The binder covers a mostly helical surface on a DNA repair protein from a Sphingomonadaceae bacterium. Leucines and a phenylalanine lie there among charged and polar side chains, with loops and strands alongside.

Target sequence: MISRTVDISDPTLAGYVRDRIGFCSEERLLVIFCGPANSYLLDEEMGIGGPDTVRLTSASLFRRALTVGAQGILLAHNHPSGVCSPSEADKRATDELAGLADKLQIALLDHLIVTPSKIYSMRAGGHFQ

The starting minibinder has 63 residues and meets this surface with two helices: MKKIKFNKKEKKELEKAAEIAANLIIYFLDRYQKNGDEEDEDAMVQLAAIYKKARRIIKAMDQ

This is the structural model for those sequences.
Amino acid sequence: MISRTVDISDPTLAGYVRDRIGFCSEERLLVIFCGPANSYLLDEEMGIGGPDTVRLTSASLFRRALTVGAQGILLAHNHPSGVCSPSEADKRATDELAGLADKLQIALLDHLIVTPSKIYSMRAGGHFQ
Amino acid sequence: MKKIKFNKKEKKELEKAAEIAANLIIYFLDRYQKNGDEEDEDAMVQLAAIYKKARRIIKAMDQ
């Protein structure tokens, strides 16, 4: 259960995300939508995943964010391979989403890469600002 | 921000306008991603600002 405030440094959030998608045999994308002061609004698994990839259009993501009134978005996807680091495609997609989010005045809080044992923060890794 | 009072009919009209604005934002976002046109980006950004203001007003009506 996520607390009322979404805090990317909170081990409870890490545990929740890992429990939701960390053990899936296919790539899944979890999106957590946040309101003012990073308040939790809701979360959803989005996109279409396969063993090695998950696909989500920017339009689908931001349509949902606008509909629920989100001011912030936290992204997480798993790597069934167990490799807890971003691919080049992950890096490009994250950079693009961050740019679009900024234009729409929606904060991209982070993009987490999740495995059963580890979580990698793309923000902490320096992949976007 | 000053609260603005509206009747129930006016609230429904504002909600509809906000929905239309959201659809237009996504329309211009999709075009911008395909073509990179500055005019589409400007439209998207302006509509997003308007949409956020409208949603703020709608939320205030619920108090």
């Amino acid at each position: 259960m996520i607390s009322r405030t979404v805090d990317i440094s909170d081990p409870t959030l890490a545990g929740y995300v890992r429990d939701r998608i960390g053990f899936c045999s296919e790539e899944r994308l979890l999106v957590i939508f946040c309101g003012p002061a990073n308040s939790y609004l809701l979360d959803e698994e989005m996109g279409i995943g396969g063993p090695d990839t998950v696909r989500l259009t920017s339009a689908s993501l931001f349509r949902r964010a606008l509909t629920v009134g989100a001011q912030g978005i936290l992204l997480a996807h798993n790597h069934p391979s167990g490799v807890c680091s971003p691919s080049e495609a992950d890096k490009r997609a994250t950079d693009e989403l961050a740019g679009l989010a900024d234009k729409l005045q929606i904060a991209l809080l982070d993009h987490l890469i999740v495995t059963p044992s580890k979580i990698y923060s793309m923000r902490a890794g320096g992949h976007f600002q | 921000m000053k609260k603005i009072k509206f009747n129930k009919k006016e609230k429904k009209e504002l909600e509809k306008a906000a929905e239309i604005a959201a659809n237009l934002i996504i329309y211009f976002l999709d075009r911008y991603q395909k073509n990179g046109d500055e005019e589409d980006e400007d439209a998207m950004v302006q509509l997003a600002a308007i949409y956020k203001k409208a949603r703020r007003i709608i939320k205030a009506m619920d108090q």

All structures and binding effects here are computed rather than measured, and may be mistaken. Each variant is made from the template, the best design so far, and mutations always refer to the binder.

We begin with Glu41→Val/Lys52→Glu in helix 2. Glu41 forms a salt bridge with target Lys103, and Lys52 hydrogen-bonds to the backbone of target Gln105. Against the template, the pair is predicted to make a poorer binder. No reliable complex emerges, but valine cannot keep the salt bridge and glutamate cannot donate the hydrogen bond, so either may contribute.

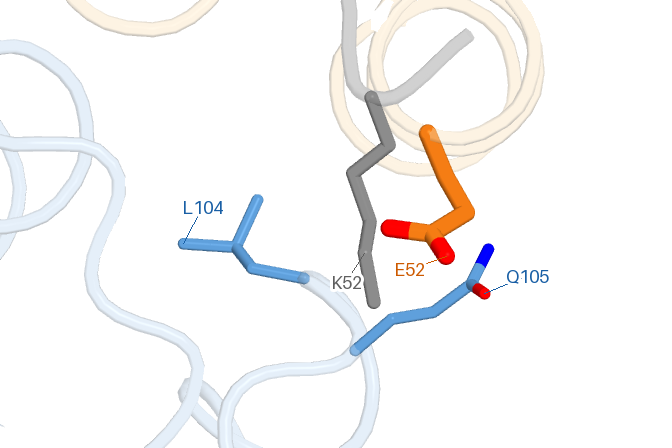
Lys52→Glu beside target Leu104 and Gln105, with the old side chain gray, the new one orange and target residues blue. Dashes in these pictures mark polar contacts in a single prediction; the text goes by what most predictions agree on, which may be fewer bonds.

Met44→Arg replaces a side chain lying against target Lys103 and Leu104. It pushes predicted binding sharply downward. The new placement is uncertain, though a positive charge probably sits badly between a lysine and a leucine.

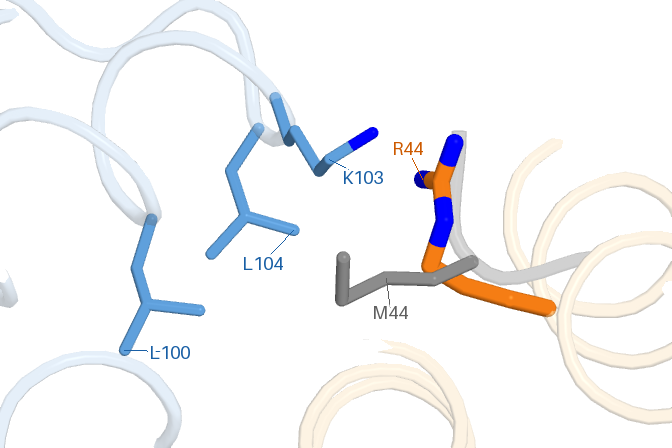
Met44→Arg near target Leu100, Lys103 and Leu104.

Leu29→Met/Tyr32→Leu/Met44→Leu/Lys52→Pro alters both helices. Leu29 touches target Ala59 and Phe62, and Tyr32 target Leu100 and Lys103; Met44 and Lys52 make the contacts just described. Predicted affinity is greatly diminished. With no dependable structure, we can suspect the helix-breaking proline but cannot single it out.

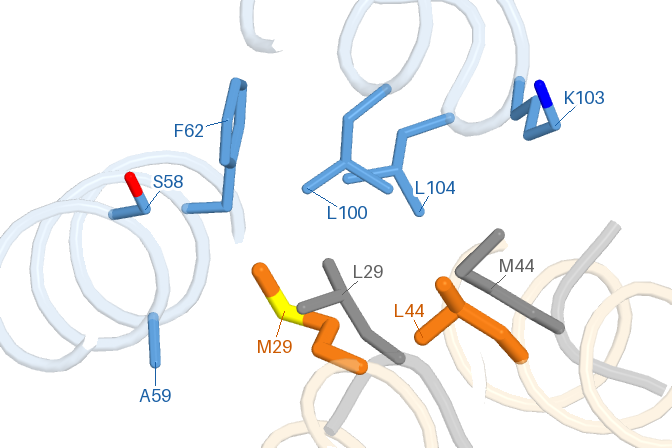
Leu29→Met and Met44→Leu with target Ala59, Phe62, Lys103 and Leu104.

Next comes Tyr32→His/Val45→Leu/Tyr51→Phe/Lys59→Leu. Tyr32 and Val45 both meet target Lys103, Tyr51 rests on target Leu66 and bonds to its backbone, and Lys59 grazes target Pro36. The variant is expected to bind less well than the template. Its contacts are unresolved, and the missing hydroxyl at 51 is only one possible cause.

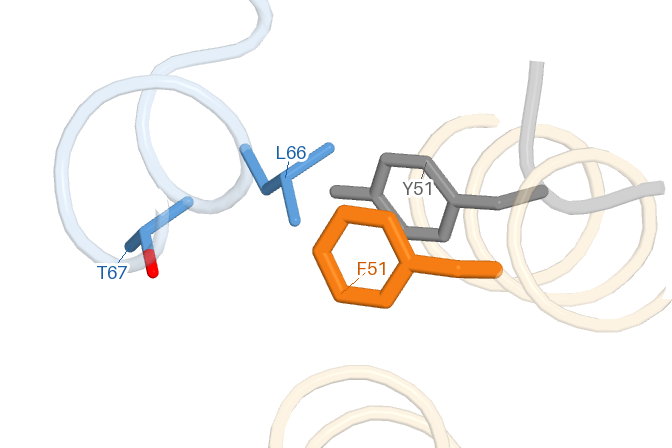
Tyr51→Phe beside target Leu66 and Thr67.

Val45→Pro/Tyr51→Glu revisits those contacts with target Lys103 and Leu66. Modelled binding drops steeply. The binder cannot be placed reliably; proline may distort helix 2, and glutamate would bring charge beside a nonpolar side chain.

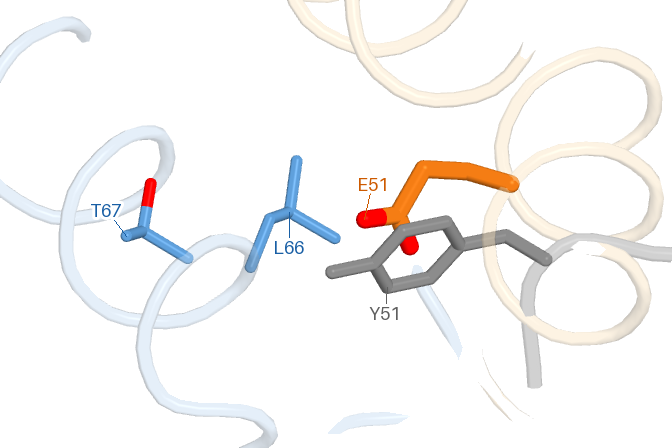
Tyr51→Glu beside target Leu66 and Thr67.

Tyr51→Asn changes only the residue that covers and hydrogen-bonds to target Leu66. Predicted affinity improves, and this becomes the template. Asn51 hardly reaches the leucine, but binder Arg55 now bonds to its backbone. Binder Ile25 also gains contact with target Leu104, while Lys52 loses its bond to target Gln105. Perhaps the smaller side chain lets the helices settle differently.

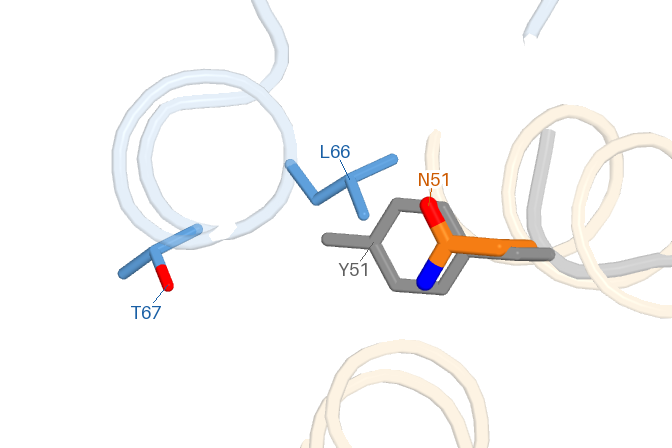
Tyr51→Asn beside target Leu66 and Thr67.

In helix 1, consider Ile25→His/Ile26→Met. Ile25 lies against target Leu66 and Leu104, and Ile26 against target Phe62, Arg63 and Leu66. The pair is predicted to leave a far poorer binder. No trustworthy arrangement is found, but a polar ring and a flexible chain plausibly fit this nonpolar patch less well than isoleucines.

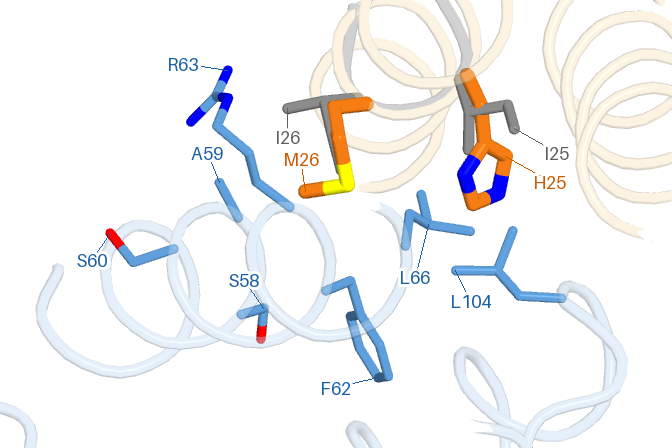
Ile25→His/Ile26→Met laid onto the earlier design's pose, near target Phe62, Arg63, Leu66 and Leu104.

Lys52→Val replaces a lysine that now only brushes target Gln105. Basically, predicted binding goes nowhere, and the template keeps its lysine. Valine does rest against Gln105, and the result suggests that a positive charge is dispensable here.

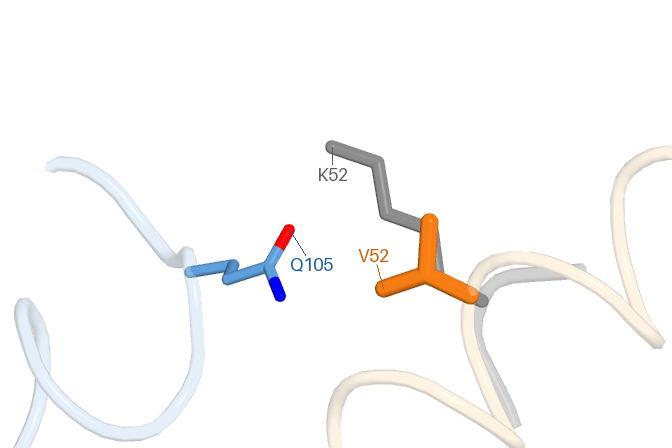
Lys52→Val beside target Gln105.

Ile25→Asn/Lys52→Arg changes that lysine along with the isoleucine spanning target Leu66 and Leu104. Computed affinity falls far below the template's. The geometry is uncertain. Since position 52 tolerates valine, the polar asparagine among leucines is the likelier cause, although arginine is not tested alone.

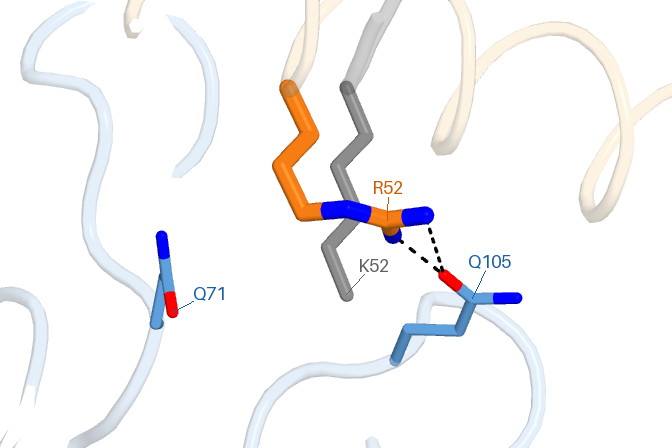
Lys52→Arg near target Gln71 and Gln105.

Ala48→Trp exchanges a methyl group that touches target Leu104 for a double ring. The prediction is a much weaker binder. There is no convincing complex to inspect, but the helix probably lies too close to the target to admit tryptophan.

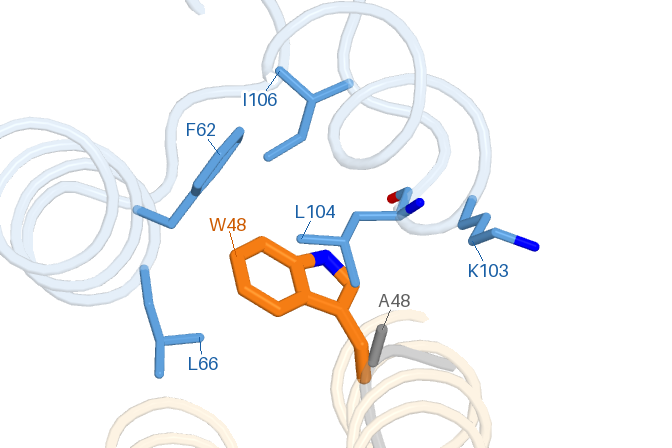
Ala48→Trp among target Phe62, Leu66, Lys103, Leu104 and Ile106.

With Ile25→Val/Asn51→His, we return to target Leu66, which Ile25 contacts along with Leu104, and which Asn51 only skims. The pair pushes predicted binding upward and is carried forward. Val25 keeps only the Leu66 contact. His51 lies against that leucine and takes over the backbone hydrogen bond from binder Arg55. A compact ring that also donates a hydrogen bond may suit this spot, though the two mutations cannot be separated.

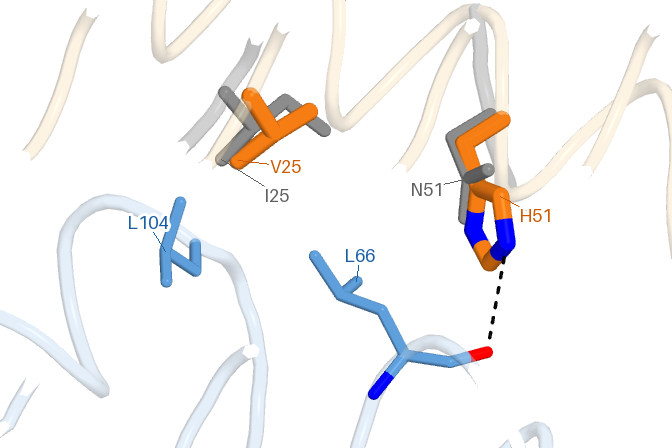
Ile25→Val/Asn51→His with target Leu66 and Leu104.

Arg55→Trp/Lys59→Arg lies toward the end of helix 2. Arg55 bonds to the backbone of target Thr67 and touches Gly69, while Lys59 scarcely reaches target Pro36. Predicted affinity improves, and both mutations enter the template. Trp55 covers target Val68 and Gly69 and bonds to the Leu66 backbone; Arg59 rests on target Pro36 and bonds to the Gly69 backbone. Elsewhere, binder Leu29 gains target Leu100, and binder Ile26 loses target Ala59. Large side chains bearing hydrogen-bond donors seem to suit the exposed backbone where the target's helix ends.

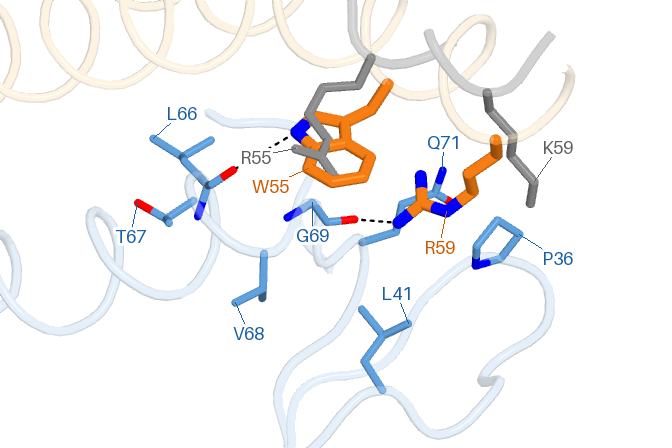
Arg55→Trp/Lys59→Arg with target Pro36, Leu66, Thr67, Val68 and Gly69.

Leu29→Ser/Tyr32→Glu replaces the leucine on target Phe62 and Leu100 and the tyrosine on target Leu100 and Lys103. Against the template, this is predicted to be a far poorer binder. Its position is unresolved, but lost nonpolar coverage probably outweighs any attraction between the glutamate and Lys103.

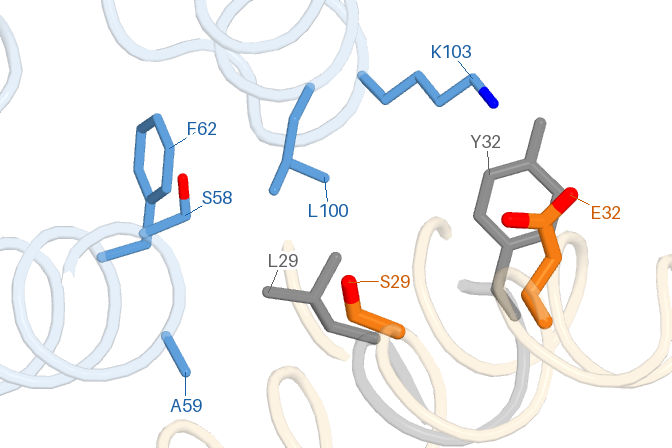
Leu29→Ser/Tyr32→Glu near target Phe62, Leu100 and Lys103.

Val25→Met/Leu29→Ala/Asp30→Glu/Tyr32→Ile changes the same two residues, plus Val25 on target Leu66 and Asp30 at the fringe of target Ala59. Together they push modelled binding far downward. Met25 adds target Leu104, and Glu30 remains marginal. Ala29 trades target Phe62 and Leu100 for Leu104, and Ile32 keeps only target Lys103. Binder Glu41 and Met44 no longer lie against Lys103, nor Ala48 against Leu104. Shrinking positions 29 and 32 may have shifted the whole binder.

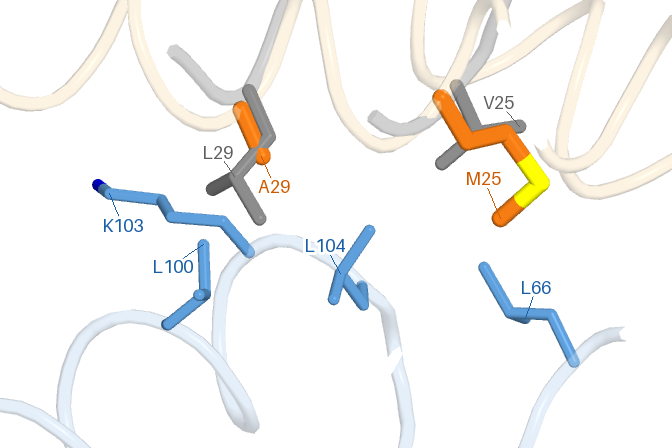
Leu29→Ala and Val25→Met near target Leu66, Leu100, Lys103 and Leu104, with the old binder laid onto the new pose.

Asp30→Pro/Lys52→Asn alters two light contacts, Asp30 with target Ala59 and Lys52 with target Gln71 and Gln105. Expected affinity is greatly reduced. Pro30 makes no lasting contact, while Asn52 bonds to the backbone of target Leu104, which binder Val25 now touches too. These contacts do not explain the loss; proline may be disturbing helix 1.

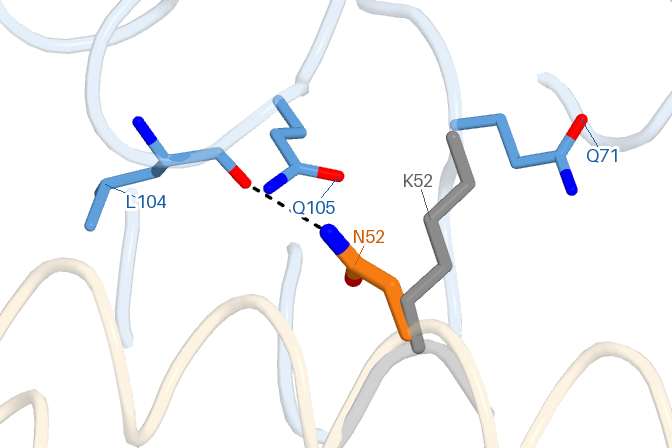
Lys52→Asn near target Gln71, Leu104 and Gln105.

Ala18→Ile/Ala22→Glu/Phe28→Tyr/Asp30→Glu stays within helix 1. Ala22 touches target Leu66, Asp30 grazes target Ala59, and the other two have no consistent partner on the target. The variant is predicted to bind better than the template and is kept. Glu22 lies along target Arg63, Leu66 and Thr67, forming a salt bridge with the arginine and a hydrogen bond with the threonine. Glu30 settles against target Ala59, while Ile18 and Tyr28 still make no regular contact. Glu22 offers the clearest explanation, but no variant isolates it.

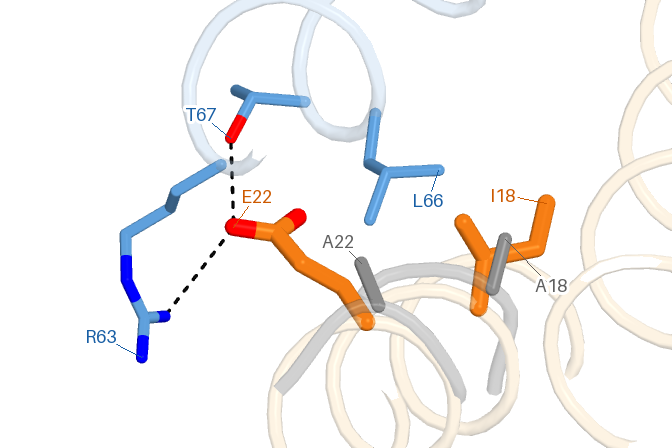
Ala22→Glu and Ala18→Ile with target Arg63, Leu66 and Thr67.

This last variant is the best overall, with a confidently modelled interface and far better predicted binding than the start: MKKIKFNKKEKKELEKAIEIAENLVIYYLERYQKNGDEEDEDAMVQLAAIHKKAWRIIRAMDQ

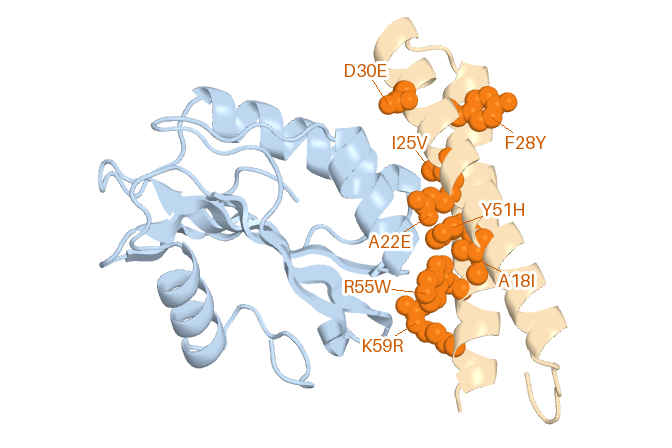
The final complex, with the target pale blue, the binder pale orange and side chains that differ from the start as orange spheres.

What, then, does this target want? The predictions favor a nonpolar center over target Phe62, Leu66, Leu100 and Leu104. The binder supplies it with branched aliphatic side chains at 25, 26 and 29, tyrosine at 32, methionine at 44 and a small alanine at 48.

Around that center they favor matched polar groups: binder Glu22 and Glu41 opposite target Arg63 and Lys103, and His51, Trp55 and Arg59 combining surface contact with hydrogen bonds to the target backbone. Binder Asn23 and Gln33 also form hydrogen bonds but are never varied, and position 52 accepts lysine or valine.

The predictions disfavor arginine at 44 and tryptophan at 48. Less directly, because these mutations come in combinations, they argue against polar residues at 25, smaller side chains at 29 and 32, and proline within either helix.